Client: What surface of the target, an ester cyclase from Nocardiaceae, does this 73-residue minibinder cover?

Target: MADFSLTSLLHPTSLPSDSPRPPNDTTEHHFERVIMPNNPETEAVVRGYLAAAAKGDLEGIWKFYSDDIVYEDTCVHQVYHGLQETKDFYVKTMGGLDVHWEVDDIIATDEGFGVGGFMAGRHIHDLPGMPASNKTFKVACASMATVRDGKIVRNRDFWSNADLLSQLGFLH

Starting binder: MYKKYYKDGSLYIEYKGNLYIIPPSVLRKIKHRKISFEEFEAHVKDASPDDAWFLYVITITFVDLNDISDDDN

A model of the two together, with the target as the first chain:
């Protein structure tokens, strides 16, 4: 991680490269980024988990969570401990959304994964304070997880309340 | 729908025919991640659990979008 800079974390307008990202750089002479290949076992876990979520298969989702999972939603300042609290939170926050990931990036190591992209869908059922609007939404989202023995033992979600509320017509 | 306004350091939220007043001390605790939802819920104790959650989300969103003063002066 020698080329990781604090500036790129703290400033959303990252420094542009001298050229657009080349689509296929077959030469790789003196410009090298060391990108670790994805761990295939962990990548299978995250792809299975996301596939269950995309189908609305709640029992399938729960099978990826450990009994002692710690689930953090950073946008509402909440941390849930254990499978039951995590299930309850998931239903409370996702139960009114017909939602799926539109995944841009997966980084998977032997210890866990990160997912970046968008949560996209339609607001089809009532959520607290938000009667079903039937509006579509697409909000930038990331998730970081620790995996042990094929199960998610820690998950942190990152997204914007303001972005979702604005798209659904509830930000005033 | 709800309406909100910010007056004298407090956030006022009109929702479902009720007026909820979120005082500066609670707004500062939210800004500094020093309050749980359960503690926030006690400050809106006339709200149902679902209404309290919505008020919490609206309050967090307001604090995220605005610069809440740390001082009373």
């Amino acid at each position: 991680m020698a080329d990781f800079s604090l500036t790129s974390l703290l400033h959303p307008t990252s420094l542009p490269s001298d050229s657009p990202r080349p689509p296929n750089d077959t030469t790789e002479h003196h410009f090298e980024r060391v990108i670790m290949p994805n761990n295939p076992e962990t990548e299978a876990v995250v792809r299975g988990y996301l596939a269950a979520a995309a189908k609305g298969d709640l029992e399938g989702i729960w099978k990826f969570y450990s009994d002692d999972i710690v689930y953090e939603d950073t946008c509402v300042h909440q941390v849930y401990h254990g499978l039951q609290e995590t299930k309850d939170f998931y239903v409370k926050t996702m139960g009114g959304l017909d939602v799926h990931w539109e995944v841009d990036d997966i980084i998977a190591t032997d210890e866990g994964f990160g997912v970046g992209g968008f949560m996209a869908g339609r607001h089809i059922h009532d959520l607290p304070g938000m009667p079903a609007s039937n509006k579509t939404f697409k909000v930038a989202c990331a998730s970081m997880a620790t995996v042990r023995d094929g199960k998610i033992v820690r998950n942190r979600d990152f997204w914007s309340n303001a972005d979702l509320l604005s798209q659904l017509g509830f930000l005033h | 729908m709800y309406k909100k306004y910010y007056k004298d350091g407090s956030l006022y939220i009109e929702y479902k025919g009720n007026l909820y007043i979120i005082p500066p001390s609670v707004l500062r605790k939210i800004k500094h991640r020093k309050i749980s939802f359960e503690e926030f819920e006690a400050h809106v104790k006339d709200a149902s659990p679902d209404d309290a959650w919505f008020l919490y989300v609206i309050t967090i969103t307001f604090v995220d979008l605005n610069d809440i003063s740390d001082d009373d002066n």

Consultant: It covers several loops, neighbouring helices, a short stretch of strand and the C-terminal tail. All structures and binding outcomes here are computed, with no measurements behind them.

Client: The binder's Tyr2 packs against target His172 and hydrogen-bonds to the backbone of Phe170 and His172. After Y2E, does predicted binding go down?

Consultant: Yes, it goes down. Glutamate only brushes those residues, probably because it lacks the ring and its hydrogen-bond donor.

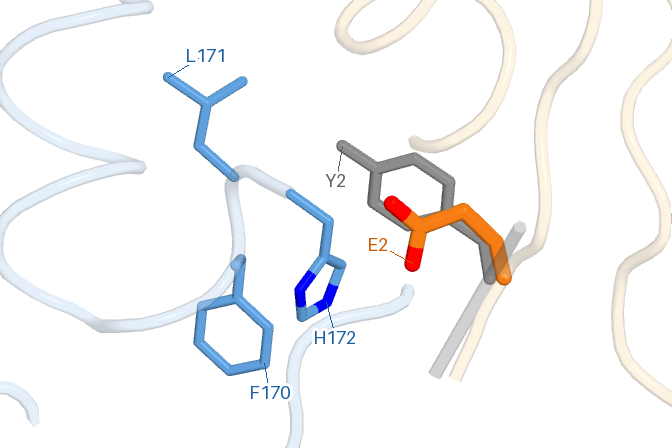
Y2E beside target Phe170, Leu171 and His172, with the old side chain gray, the new one orange and target residues blue. These views use one predicted model apiece and draw its polar contacts as dashes; the text follows the consensus of the predictions, so the two can differ.

Client: Binder Arg33 hydrogen-bonds to target His77 and lies against it. How is predicted binding affected by R33I?

Consultant: Very negatively. No reliable pose emerges. A short hydrocarbon branch presumably cannot supply arginine's reach or hydrogen bonding.

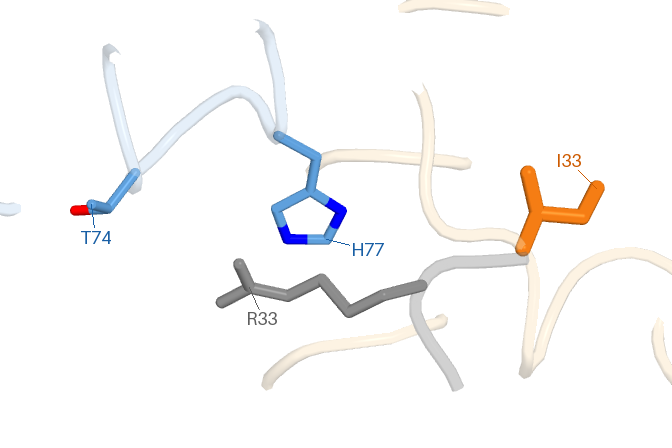
R33I overlaid on the earlier pose, near target Thr74 and His77.

Client: Rate Y2F, at the tyrosine that grips the target's tail: helps, hurts or neutral?

Consultant: It is predicted to hurt. Phenylalanine just grazes target Phe170, although binder Tyr15 gains packing on target Gly129. Since the ring remains, the missing hydroxyl is the likely cause.

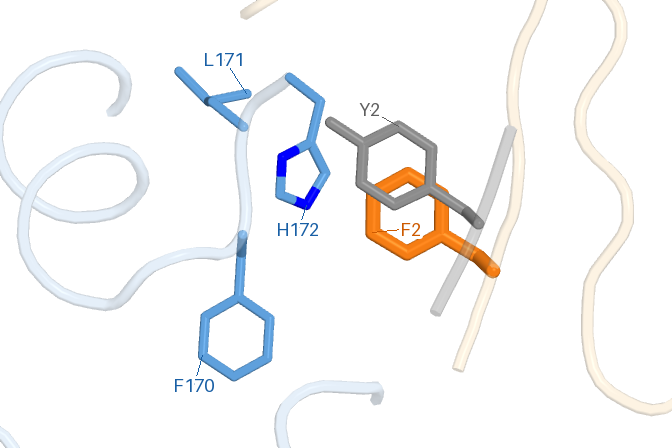
Y2F beside target Phe170, Leu171 and His172.

Client: Binder Lys4 hydrogen-bonds to the backbone of target His172. Does K4L lower predicted binding?

Consultant: No, it stays about level, and the starting design remains the running best. Leucine makes no lasting target contact, so that bond seems dispensable here.

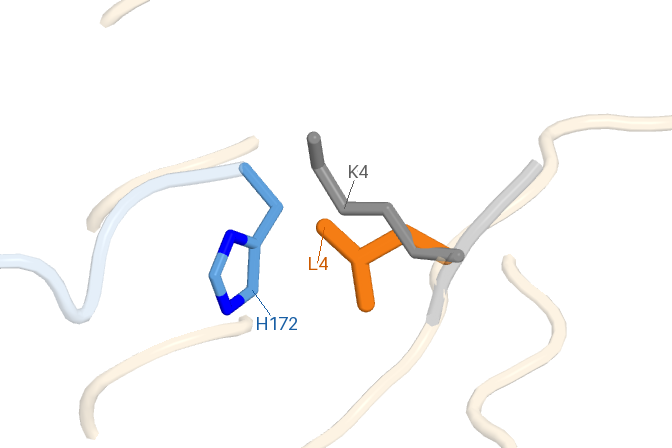
K4L near target His172.

Client: How does R33L, at the arginine bonded to target His77, affect modelled binding?

Consultant: Very negatively, again leaving no trustworthy pose. Both hydrophobic replacements fare badly, suggesting that the site needs a long, polar side chain.

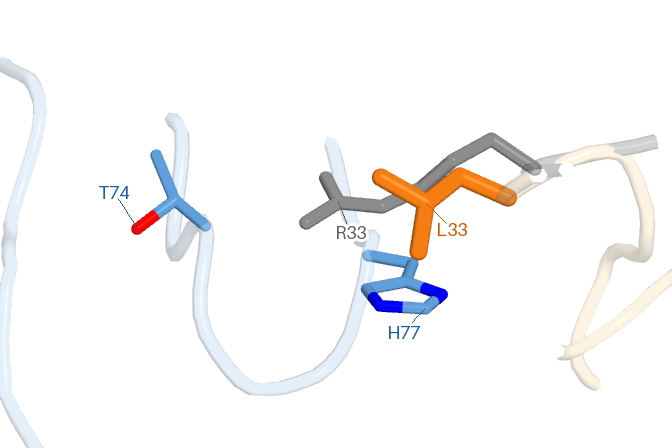
R33L overlaid on the earlier pose, near target Thr74 and His77.

Client: How would you rate Y2D, at the tyrosine bonded to target Phe170 and His172?

Consultant: It hurts in the prediction. Aspartate has no stable target contact, and binder Met1 leaves His172. Gains elsewhere, including binder Thr61 on target Leu171, do not compensate. Like glutamate and phenylalanine, aspartate lacks a side-chain donor, which may explain all three results.

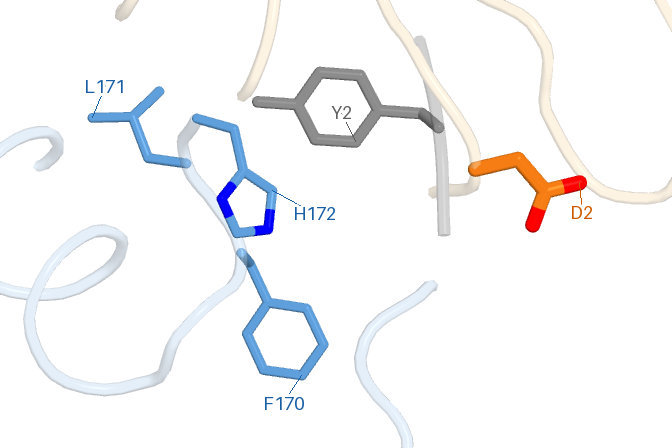
Y2D near target Phe170, Leu171 and His172.

Client: Val57, in the binder's third helix, only skims target Val76, Asn161 and Leu165. Does predicted binding fall after V57L?

Consultant: No, it rises, making this the running best. Leucine packs against Val76, and its backbone hydrogen-bonds to Asn161. Binder Arg33 also gains a bond to the backbone of target Thr74. The longer side chain probably fills spare space, and leucine generally suits helices better than valine.

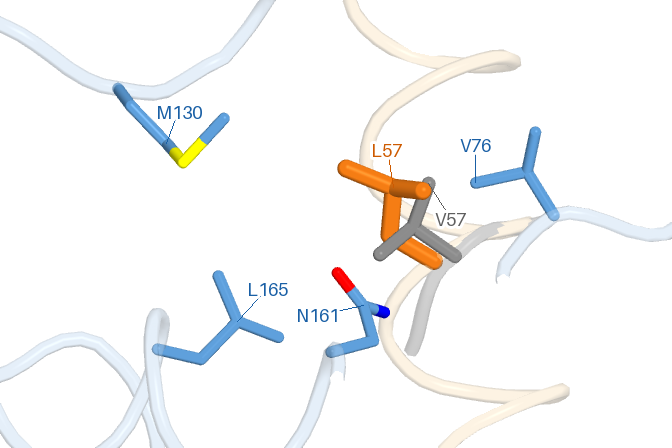
V57L among target Val76, Met130, Asn161 and Leu165.

Client: Binder Tyr56 hydrogen-bonds to target Gln78 and the backbone of Val76. With V57L carried forward, what does Y56T do to predicted binding?

Consultant: It weakens it sharply. Threonine holds no steady target contact, and binder Trp53 comes away from target Val76 and Phe89. Threonine's hydroxyl probably sits too near the helix to bridge the gap.

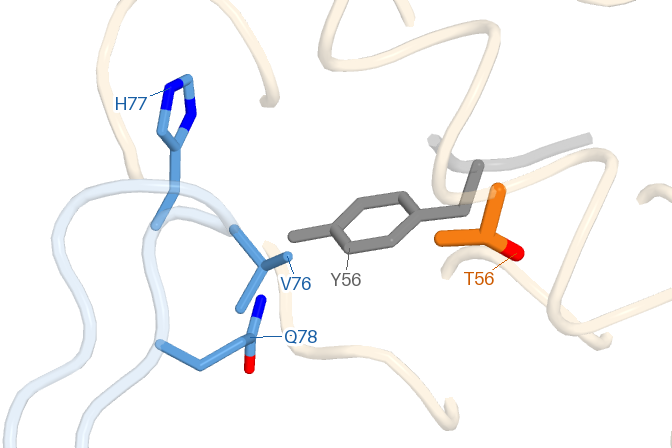
Y56T near target Val76, His77 and Gln78.

Client: Ser36, in a binder loop, lightly touches target Gln78. Does S36D help, hurt or do neither?

Consultant: It is predicted to help, and joins V57L in the running best. Aspartate only grazes target His77 and Gln78, but the backbone of binder Phe37 now bonds to Gln78, and binder Trp53 packs on target Thr93. The benefit may be indirect, with aspartate capping the helix that follows.

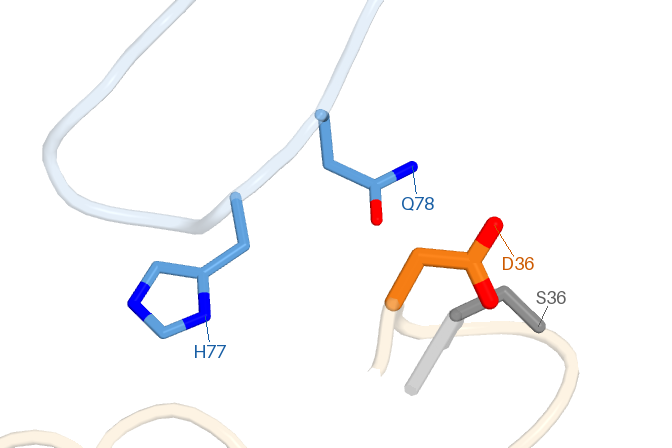
S36D beside target His77 and Gln78.

Client: Binder Leu65 rests on target Ala162 and Leu171. Does L65W reduce expected binding?

Consultant: Yes, greatly. Tryptophan keeps Ala162 but loses Leu171. Binder Lys4 loses its bond to target His172, and binder Trp53 leaves target Phe89 and Lys92. The bulky ring probably shifts the whole binder.

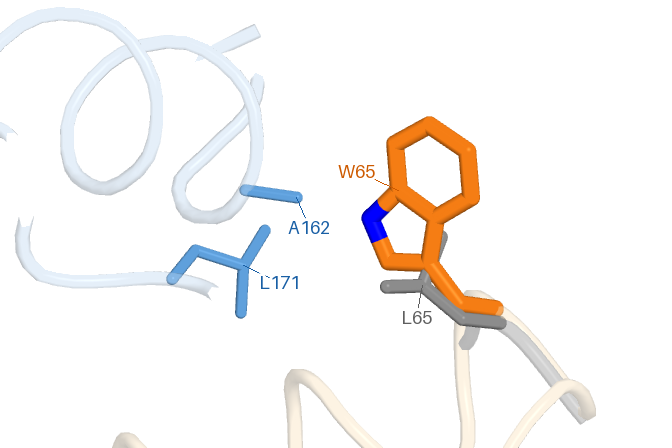
L65W near target Ala162 and Leu171, with the old binder overlaid on the new pose.

Client: Tyr15, on a binder strand, just brushes target Gly129. How does Y15F affect predicted binding?

Consultant: Negatively. Phenylalanine packs on Gly129, while binder Trp53 loses its packing on target Gln78. These contacts do not clearly explain the decline.

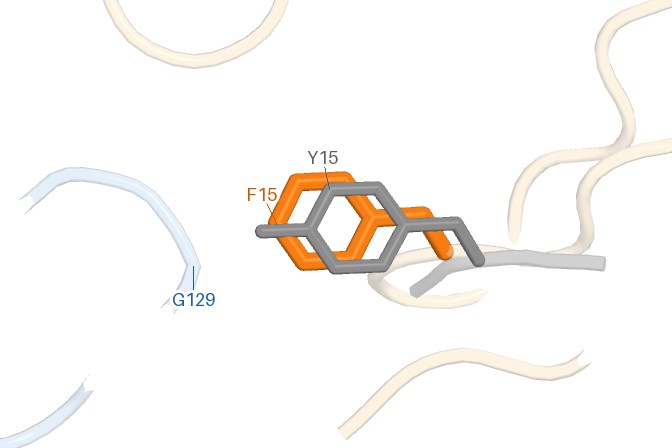
Y15F beside target Gly129.

Client: Rate K4S, at the lysine bonded to the backbone of target His172.

Consultant: It hurts predicted binding. Serine makes no lasting target contact, and binder Tyr2 now bonds to His172 through its own backbone instead of its side chain. Leucine also lost the lysine's bond and was tolerated, so side-chain size, or the changed running best, may account for the difference.

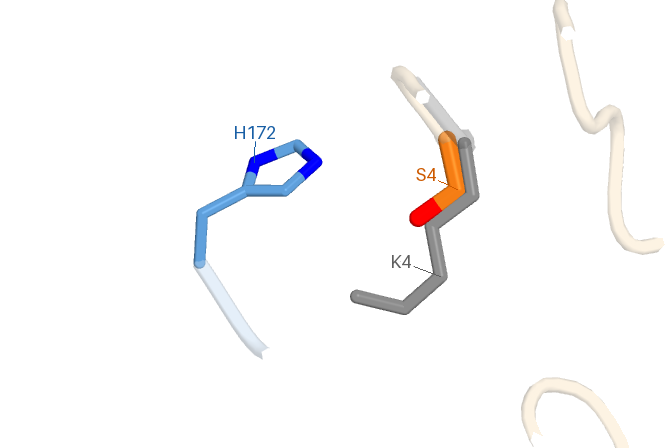
K4S near target His172.

Client: The backbone of binder Phe37 hydrogen-bonds to target Gln78. Does modelled binding drop with F37Y?

Consultant: Yes, it drops. Tyrosine only skims target Gln78 and Lys92, and the backbone bond disappears, though binder Tyr56 gains a bond to Gln78. Accommodating the added hydroxyl may nudge the backbone out of position.

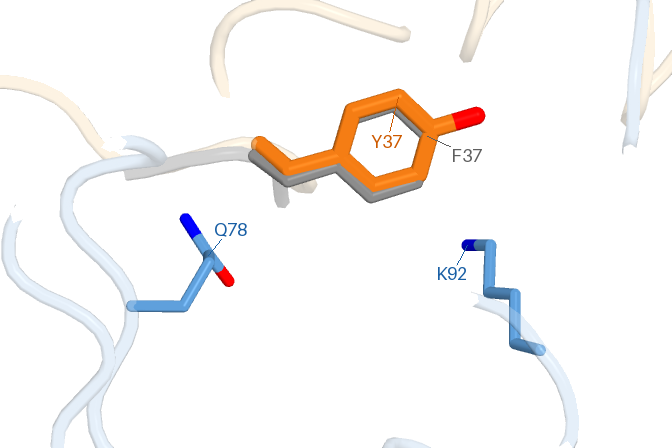
F37Y near target Gln78 and Lys92.

Client: Binder Phe54 lies across target Pro128, Gly129 and Met130. How does predicted binding respond to F54D?

Consultant: Very negatively, with no dependable pose. This largely nonpolar loop probably favors a broad ring over a small, charged group that is costly to bury.

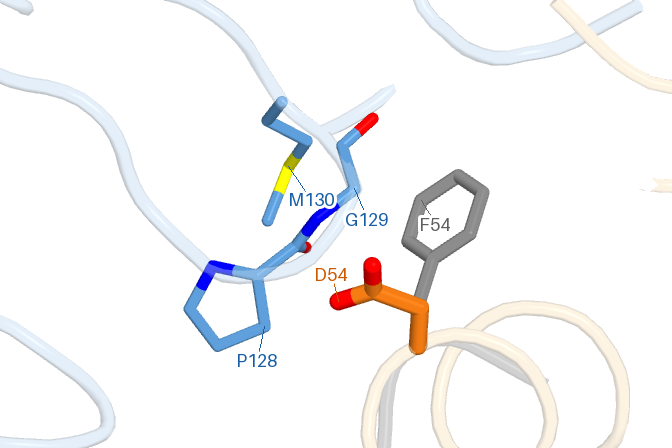
F54D overlaid on the earlier pose, near target Pro128, Gly129 and Met130.

Client: In the running best, binder Tyr56 packs on target Val76 and bonds to its backbone. What is your rating for Y56Q?

Consultant: It is expected to hurt. Glutamine bonds to target Gln78 instead, while binder Phe37 loses its bond there and binder Trp53 leaves Val76 and Gln78. Neither glutamine nor threonine preserves the Val76 contact, which apparently needs tyrosine's long, rigid reach.

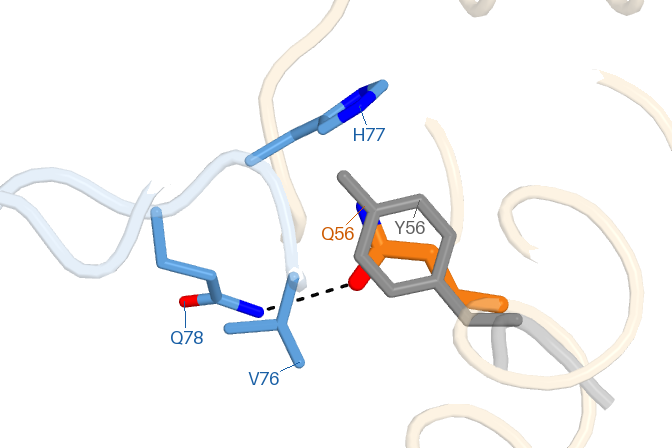
Y56Q near target Val76, His77 and Gln78.

Client: Ile30, in the binder's first helix, makes glancing contact with target His77. Does I30L bring predicted binding down?

Consultant: Yes, steeply. Leucine grazes His77 just as lightly, but binder Phe37, Phe54 and Leu57 lose contacts with target Gln78, Pro128 and Asn161, respectively. The local contact does not explain this, though altered branching might disturb the binder's internal packing.

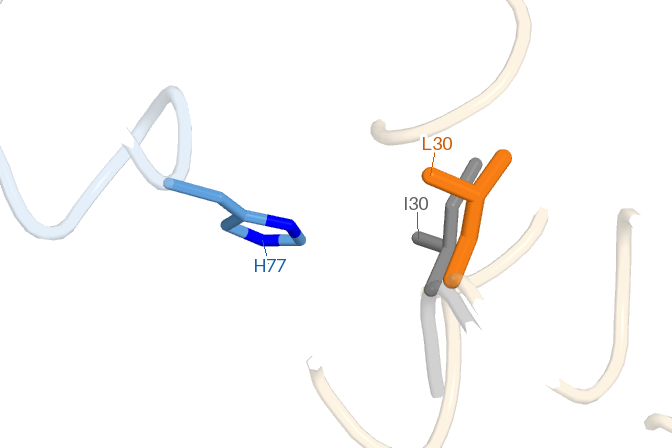
I30L beside target His77.

Client: Which design is best overall?

Consultant: The one carrying V57L+S36D, which has a confidently modelled interface and is predicted to bind far better than the start.

Final binder: MYKKYYKDGSLYIEYKGNLYIIPPSVLRKIKHRKIDFEEFEAHVKDASPDDAWFLYLITITFVDLNDISDDDN

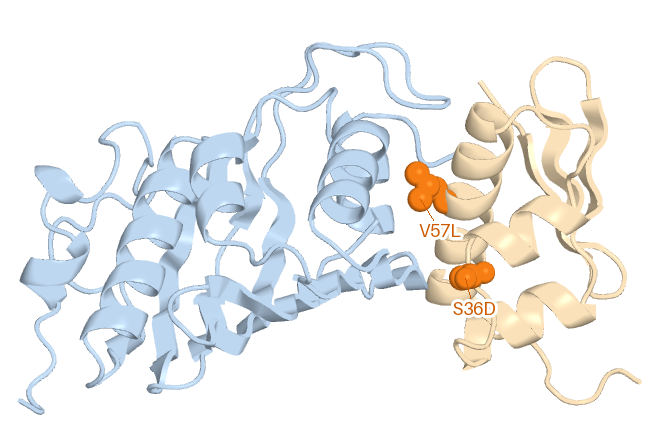
The final complex, with the target pale blue, the binder pale orange and the changed side chains as orange spheres.

Client: What does this target want from a binder?

Consultant: The predictions favor a largely hydrophobic helix face. On the binder, Phe54 covers target Pro128 through Met130, Leu57 meets target Asn161, and Leu65 fits against target Ala162 and Leu171. Binder Trp53 spans target Val76, Gln78, Phe89, Lys92, Thr93 and Pro128, while binder Ile60 and Thr61 add packing, although these three are never varied.

Around that face, the predictions favor long hydrogen-bond donors: binder Arg33 for target Thr74 and His77, Tyr56 for the target's Val76 backbone, and Tyr2 for its tail. They also favor aspartate at binder position 36 beside Phe37, and keeping Ile30 and Tyr15 despite their faint contacts.

They argue against a negative charge at binder positions 2 or 54, aliphatic side chains at 33, smaller ones at 56, serine at 4 and tryptophan at 65. Even adding or removing one hydroxyl, or moving one methyl group, can weaken predicted binding.